The target was a bacterial single-stranded DNA-binding protein.

Target sequence: MNLNRAMIIGNVTRDPESRTTTTGQNVCSFGVATNHVWKDAQGQKQEKVEFHNVVAWGKLAEICGQYLARGRKVYVEGRIQTREWDGQDGVKRNRTEIVAENMILLDRAPQGGSMPRPAPAAAPAPMPAPAPMPASAPDDEIKIEDIPF

Starting binder sequence: SRKRRQIEALEGEYEAKHAAFMARLRRLAAEGGPEAERQAERAVERQQRVFRSFKRQIRRVEAQ

Folding the sequences together gives this model.
């Protein structure tokens, strides 16, 4: 049995990008920053911000595009997928993404007159240029002939 | 087979726990505020442990 599941809470790093594929399916992509804290072998507190690429399809893509914005706190759950393509310069590129299956906004929308809460003090590194989105959604699963056994 | 039925039972138990977890997250999101956010984070941490336990149980059945 193979298991592939990612579960994260973090803050959206930039406004989501929405588009429609050539087959008419909605797709939405966004970034999520998470903060990881641990103690090293010397007992010193260490802290690292991780950036995650998230993609949503179909109805979930519509919801993400409508409700997400930079700084919103979200729970995202889905599967990890790495895709590859050739860049315009002929160099092979890849991108690891979470294909979202569930998303829940964890912060409340601002109520009249209130200022939005500032984003967490995570220092986002500049993200690489966005990879092209796939031409069509996968059939929700990688085909068996594409999986090495 | 017995292994298939055991796995299906474990999957059903996990799905029930996951549904309850999602319902709790939605309630906490509706409440909002710093305490609800802390409770959501703790709930996610608990659910990650539930998932790891589910994985171990599946592995144990497959190894029989």
């Amino acid at each position: 049995m193979n298991l592939n599941r990612a579960m994260i809470i973090g803050n959206v790093t930039r406004d989501p990008e929405s588009r429609t594929t050539t087959t008419g399916q909605n797709v939405c992509s966004f970034g999520v920053a998470t903060n990881h804290v641990w103690k090293d072998a010397q007992g010193q507190k260490q802290e690292k911000v991780e950036f995650h690429n998230v993609v949503a399809w179909g109805k979930l893509a519509e919801i993400c595009g409508q409700y997400l914005a930079r700084g919103r706190k979200v729970y995202v759950e889905g599967r990890i997928q790495t895709r590859e393509w050739d860049g315009q310069d002929g160099v092979k590129r890849n991108r690891t993404e979470i294909v979202a299956e569930n998303m829940i906004l964890l912060d409340r929308a601002p109520q009249g007159g209130s200022m939005p809460r500032p984003a967490p003090a995570a220092a986002p590194a500049p993200m690489p240029a966005p990879a092209p989105m796939p031409a069509s959604a996968p059939d929700d699963e990688i085909k068996i002939e594409d999986i090495p056994f | 087979s017995r292994k298939r039925r055991q796995i299906e039972a474990l999957e059903g138990e996990y799905e029930a726990k996951h549904a309850a977890f999602m319902a709790r997250l939605r309630r906490l999101a509706a409440e909002g505020g710093p305490e609800a956010e802390r409770q959501a984070e703790r709930a996610v941490e608990r659910q990650q442990r539930v998932f790891r336990s589910f994985k171990r149980q599946i592995r144990r059945v497959e190894a029989q």

All structures and binding effects described here were predicted by computation, not measured.

## Mutant 1

L25E + E62M scored far below the starting design, which served as the first reference. In binder helix 1, Leu25 had rested against target Tyr75 and Ile104, while Glu62 in helix 2 had hydrogen-bonded to the backbone of target Met1. The mutant could not be placed reliably on the target. A carboxylate facing a hydrophobic patch was a plausible cause, although the two mutations were not tested separately.

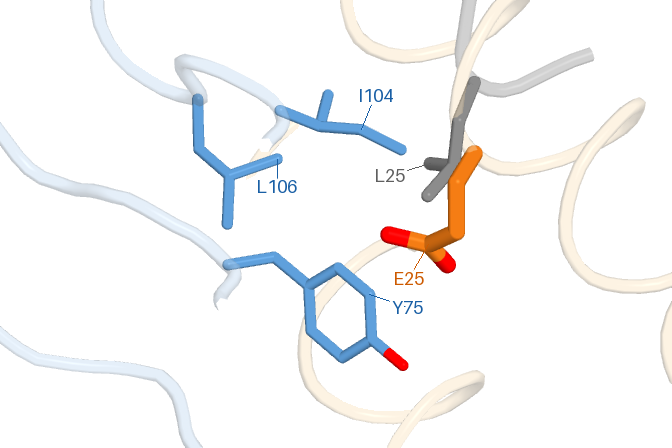
L25E is shown near target Tyr75, Ile104 and Leu106, with the old side chain gray, the new one orange and target residues blue. Here and below, any dashes link polar atoms that lie close in one sampled model; the text follows the consensus of the predictions, so the two can differ.

## Mutant 2

A30P was predicted to destabilize the complex and was discarded. Binder Ala30 had only grazed target Arg108, so little direct contact was at stake, yet the mutant's binding mode became uncertain. Proline lacks the amide hydrogen needed for helical hydrogen bonding and may have distorted the end of helix 1.

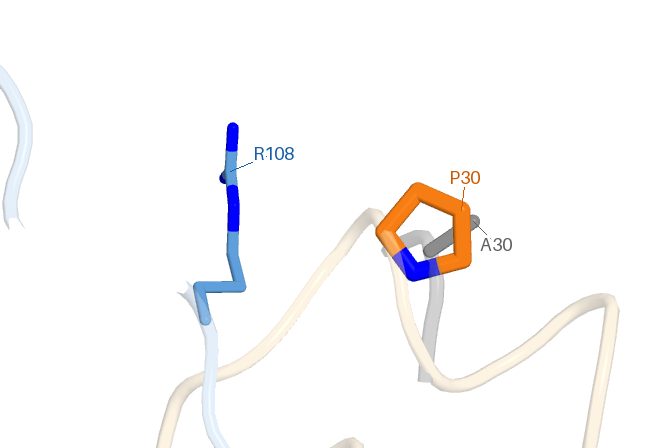
A30P is overlaid on the earlier pose beside target Arg108.

## Mutant 3

The predicted effect of A29M + G32Y + E41Y + Q47Y was strongly negative, and the reference stood. Binder Ala29 had contacted target Leu106, and binder Glu41 had lain against target Ile9 while forming a salt bridge with Lys73. The binder's loop residue Gly32 and helical Gln47 had only brushed target Arg108 and Met7, respectively. No dependable pose emerged. Several larger side chains might have crowded the interface, but this result could not assign blame to any one.

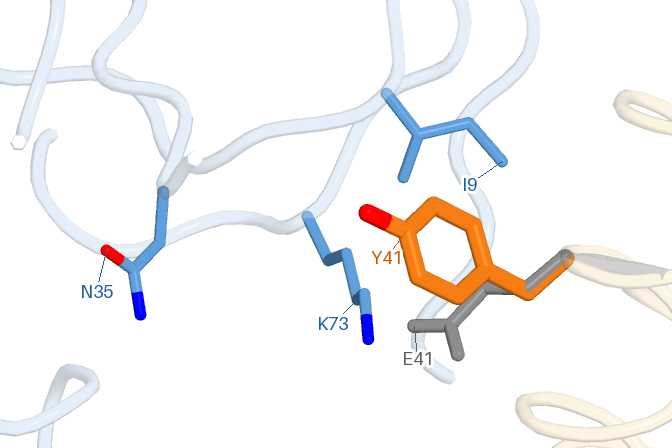
E41Y is overlaid on the earlier pose with target Ile9, Asn35 and Lys73.

## Mutant 4

E41Y alone scored above the starting design and became the reference. In binder helix 2, Tyr41 kept the contact with target Ile9 and replaced the salt bridge to target Lys73 with a hydrogen bond. Tyrosine probably suited this mixed surface, offering a ring to the isoleucine and a hydroxyl to the lysine. Elsewhere, binder Phe51 gained contact with target Leu3, while binder Glu62 lost its hydrogen bond to target Met1. The previous combination had therefore concealed a favorable mutation.

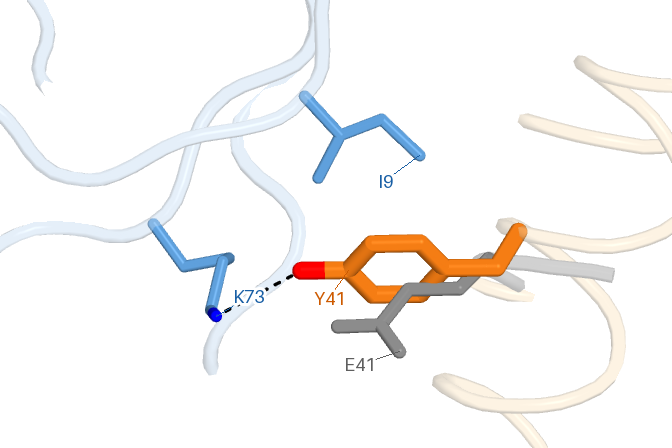
E41Y is shown with target Ile9 and Lys73.

## Mutant 5

With F51H, the modelled interface deteriorated, so the mutation was dropped. Phe51, in binder helix 2, had lain against target Leu3 and Arg5. Histidine retained Leu3 but exchanged Arg5 for target Met7, and binder Ala29 lost contact with target Leu106. The smaller, more polar ring may have covered the leucine and the aliphatic part of the arginine less well.

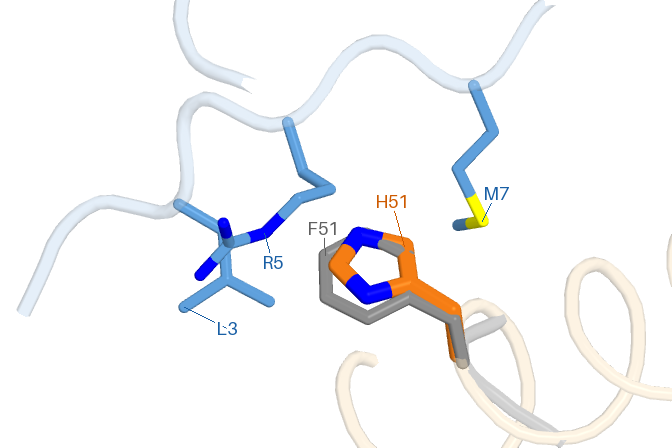
F51H is shown near target Leu3, Arg5 and Met7, with the old binder overlaid on the new pose.

## Mutant 6

L25G + F51V was expected to reduce affinity sharply and was rejected. It removed the binder side chain that had met target Tyr75 and Ile104, along with the ring that had met target Leu3 and Arg5. No reliable placement was found. Both helices probably lost hydrophobic coverage, and glycine and valine are also relatively poor helix formers.

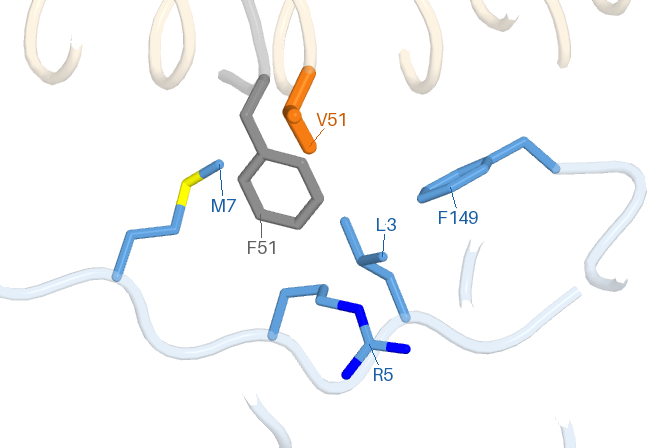
F51V is shown with target Leu3, Arg5, Met7 and Phe149.

## Mutant 7

Q48R + F54Y was predicted to stabilize the complex, and both helix 2 mutations joined E41Y in the reference. Binder Arg48 rested against target Met7, as glutamine had, and neither Phe54 nor Tyr54 of the binder made a persistent target contact. The contacts thus did not explain the gain or show which mutation supplied it.

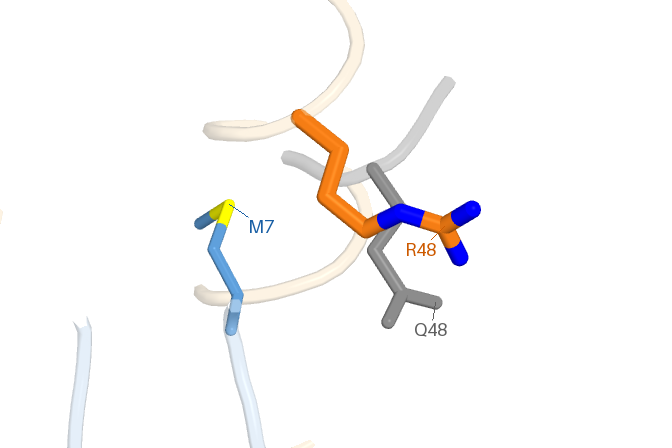
Q48R is shown beside target Met7.

## Mutant 8

The modelled interface improved with E11Q + E45R + Q47M + K55E, and all four mutations entered the reference. In binder helix 2, Met47 preserved glutamine's contact with target Met7 and also reached the target's terminal Phe149. Binder positions 11 and 45 had no lasting contact before or after, and position 55 stayed against target Leu3. The binder shifted, and its Glu37 gained packing against target Lys73. A flexible, nonpolar methionine linking hydrophobic residues offered a reasonable explanation, but its contribution was not isolated.

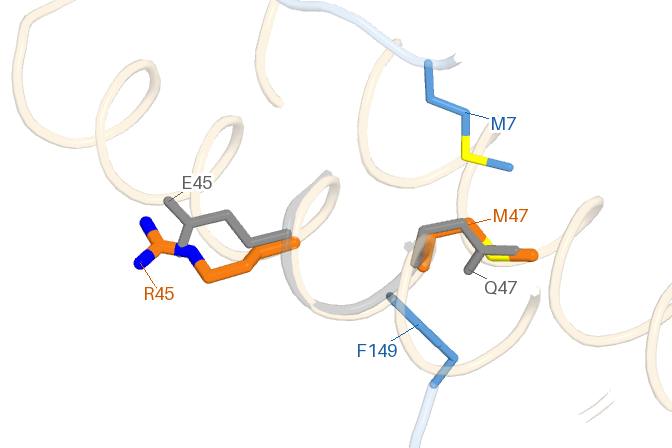
Q47M and E45R are shown with target Met7 and Phe149, with the old binder overlaid on the new pose.

## Mutant 9

V44P scored far below the reference and was not retained. Binder Val44, within helix 2, had nestled against target Ile9 and Tyr75, whereas proline only skimmed these residues and Met7. Binder Arg48 lost both its packing and its backbone hydrogen bond with target Met7, and binder Glu62 lost the bond to target Met1 that this reference had regained. Losses so far along the helix suggested that proline had disturbed its shape.

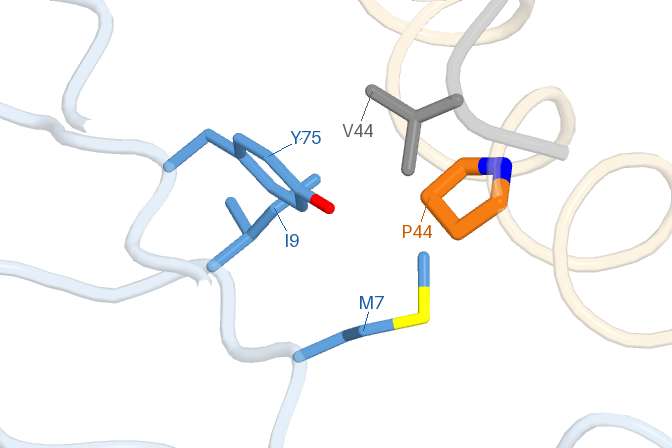
V44P is shown with target Met7, Ile9 and Tyr75.

## Mutant 10

For M22I + L25I + A29V + F51Y, the predicted effect was markedly negative, leaving the reference unchanged. Binder Met22, Leu25 and Ala29 had together covered target Tyr75, Asn102, Ile104 and Leu106, and binder Phe51 had met target Leu3 and Arg5. The mutant had no well-defined pose. Although each mutation looked conservative, three introduced β-branched side chains along one face of helix 1, possibly spoiling its fit. The added hydroxyl at position 51 could also have contributed.

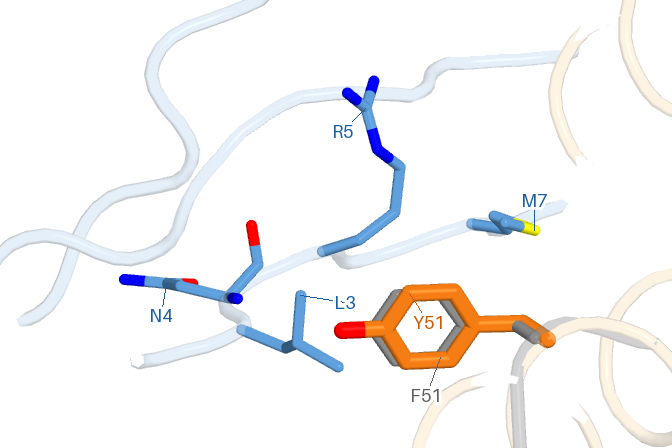
F51Y is overlaid on the earlier pose with target Leu3, Asn4, Arg5 and Met7.

## Mutant 11

Y54H was expected to reduce affinity and was set aside. Binder Tyr54 had made no persistent contact when introduced, but in this reference it touched target Leu3 and Ile144. Histidine held neither. The binder moved, its Arg48 ceased to pack against target Met7, and its Glu62 lost the hydrogen bond to target Met1. A larger, more hydrophobic ring seemed better suited to spanning these residues from opposite ends of the target chain.

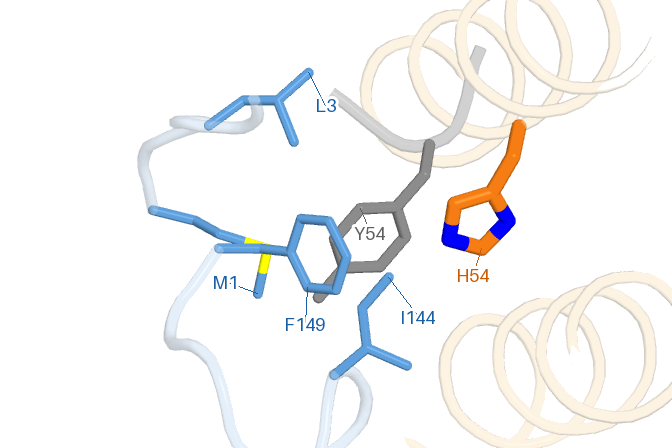
Y54H is shown with target Met1, Leu3, Ile144 and Phe149.

## Mutant 12

E13D + E31D + R60N + E62R scored below the reference, which was kept. Binder Glu13 had reached target Ile144 and Glu145, but the shorter aspartate did not. Binder Arg62 lost glutamate's packing and hydrogen bond with target Met1, and binder Ile58 also left that methionine. Binder position 31 still only grazed target Arg108, and position 60 remained unengaged. The losses around positions 13 and 62 were therefore the likelier causes.

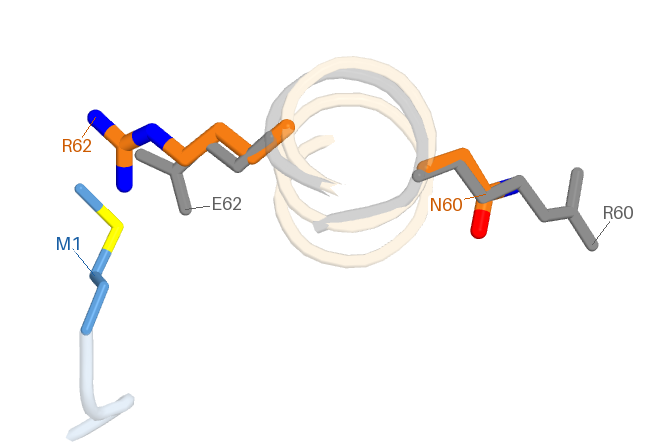
E62R and R60N are shown with target Met1, with the old binder overlaid on the new pose.

## Mutant 13

F51R was predicted to destabilize the complex, and phenylalanine was retained. Binder Arg51 still contacted target Leu3 and Arg5, but it brought a positive charge close to that of Arg5, and the pose changed. Repulsion probably added to the cost of losing the ring. Together with F51H, this suggested that the site preferred a nonpolar aromatic side chain.

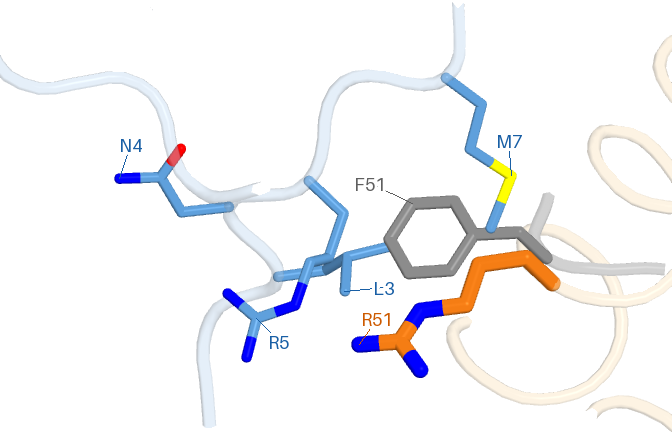
F51R is shown with target Leu3, Asn4, Arg5 and Met7.

## Mutant 14

With E13N + M47L + R48V + V50M, the modelled interface deteriorated severely, and none of the mutations was kept. Binder Glu13, Met47 and Val50 had all engaged the target's C-terminal tail, with Val50 touching its Ile144, Ile147 and Phe149. Binder Arg48 had hydrogen-bonded to the backbone of target Met7, which a valine side chain cannot do. Disruption of both regions was plausible, but the mutant's placement was too uncertain to confirm it.

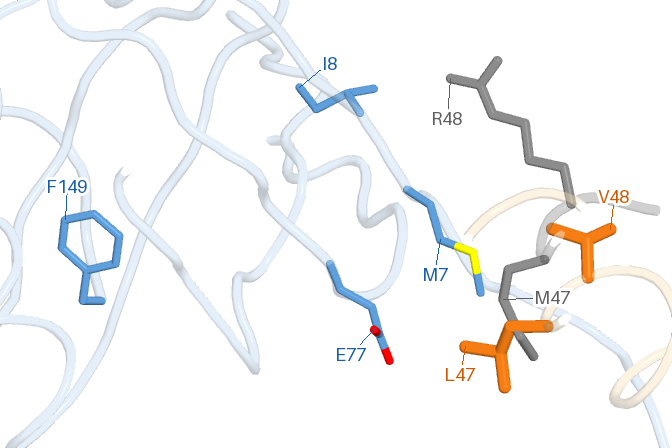
M47L and R48V are shown with target Met7, Ile8, Glu77 and Phe149.

## Mutant 15

A40E + E62L had a strongly negative predicted effect and was discarded. In helix 2, binder Glu40 kept alanine's contact with target Leu106 and added a salt bridge to target Lys73. However, the binder shifted, and its Glu37 lost packing against that lysine. Binder Leu62 still touched target Met1 but no longer hydrogen-bonded to it. A new salt bridge was evidently no guarantee of a gain, perhaps because glutamate fitted poorly beside the hydrophobic Leu106.

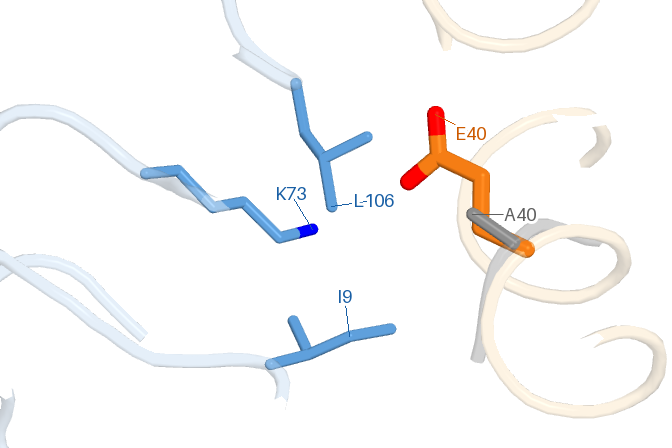
A40E is shown with target Ile9, Lys73 and Leu106.

## Mutant 16

A29R + E37Q was expected to reduce affinity greatly, so the reference stood. Binder Arg29 contacted target Leu105 instead of Leu106, while binder Gln37 gave up the salt bridge and only brushed target Lys73 and Leu106. In the altered pose, binder Arg26 left target Ile104, and binder Arg48 lost its hydrogen bond to target Met7. Added bulk at position 29, lost charge at position 37, or both could have displaced the binder.

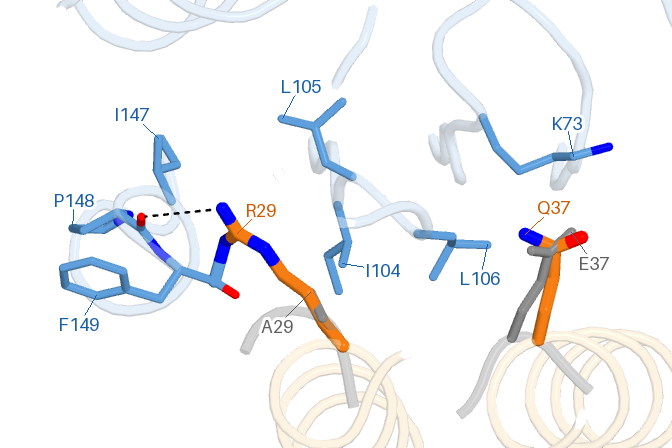
A29R and E37Q are shown with target residues including Lys73, Ile104, Leu105 and Leu106.

## Mutant 17

M22K + L25I scored far below the reference and was rejected. Binder Met22 had lain across target Asn102 and Ile104, whereas lysine offered only a hydrogen bond to Asn102. Binder Ile25 kept target Ile104 but lost Tyr75, and the pose moved. The new polar contact apparently did not compensate for the reduced hydrophobic packing along helix 1.

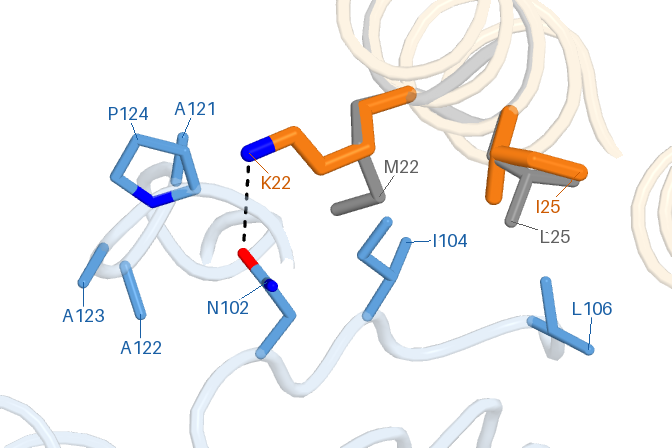
M22K and L25I are shown with target residues including Asn102, Ile104 and Leu106, with the old binder overlaid on the new pose.

## The final design

The best design overall was mutant 8, which carried E11Q + E41Y + E45R + Q47M + Q48R + F54Y + K55E relative to the start. It scored far above the starting design, and its interface was predicted with confidence.

Final binder sequence: SRKRRQIEALQGEYEAKHAAFMARLRRLAAEGGPEAERQAYRAVRRMRRVFRSYERQIRRVEAQ

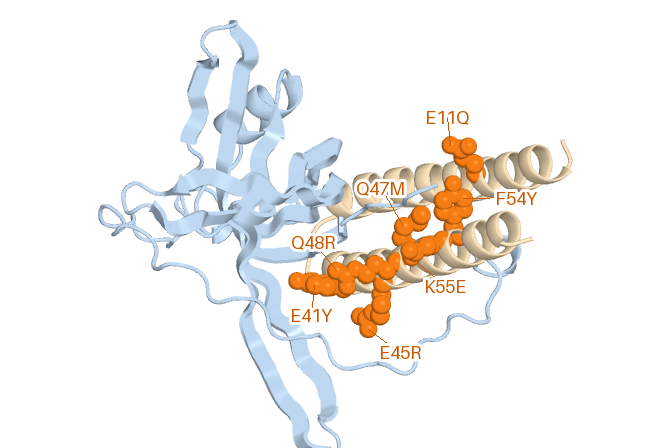
The final complex is shown with the target pale blue, the binder pale orange and side chains that differ from the start as orange spheres.

The predictions favored two intact helices presenting a largely hydrophobic face to the target's strands. Binder Met22 and Leu25 covered target Ile104, binder Phe21, Leu25 and Val44 met target Tyr75, and small alanines at binder positions 29 and 40 sat against target Leu106. Binder Tyr41, beside target Ile9, was the only gain traced to a single mutation. Large aromatic rings were preferred at binder positions 51 and 54 near target Leu3, while the nonpolar Met47 and Val50 of the binder engaged the target's tail.

Polar contacts complemented this face. Binder Glu37, Arg49 and Arg56 formed salt bridges with target Lys73, Asp139 and Asp140, respectively. Binder His18 hydrogen-bonded to target Glu77, and binder Arg48 and Glu62 to the target backbone at Met7 and Met1.

The predictions disfavored proline within the helices, histidine at binder positions 51 and 54, and positive charge beside target Arg5. Less directly, since the evidence came from combined mutations, they also argued against replacing binder Met22, Leu25, Glu37 or Glu62 and against enlarging Ala29 or Ala40.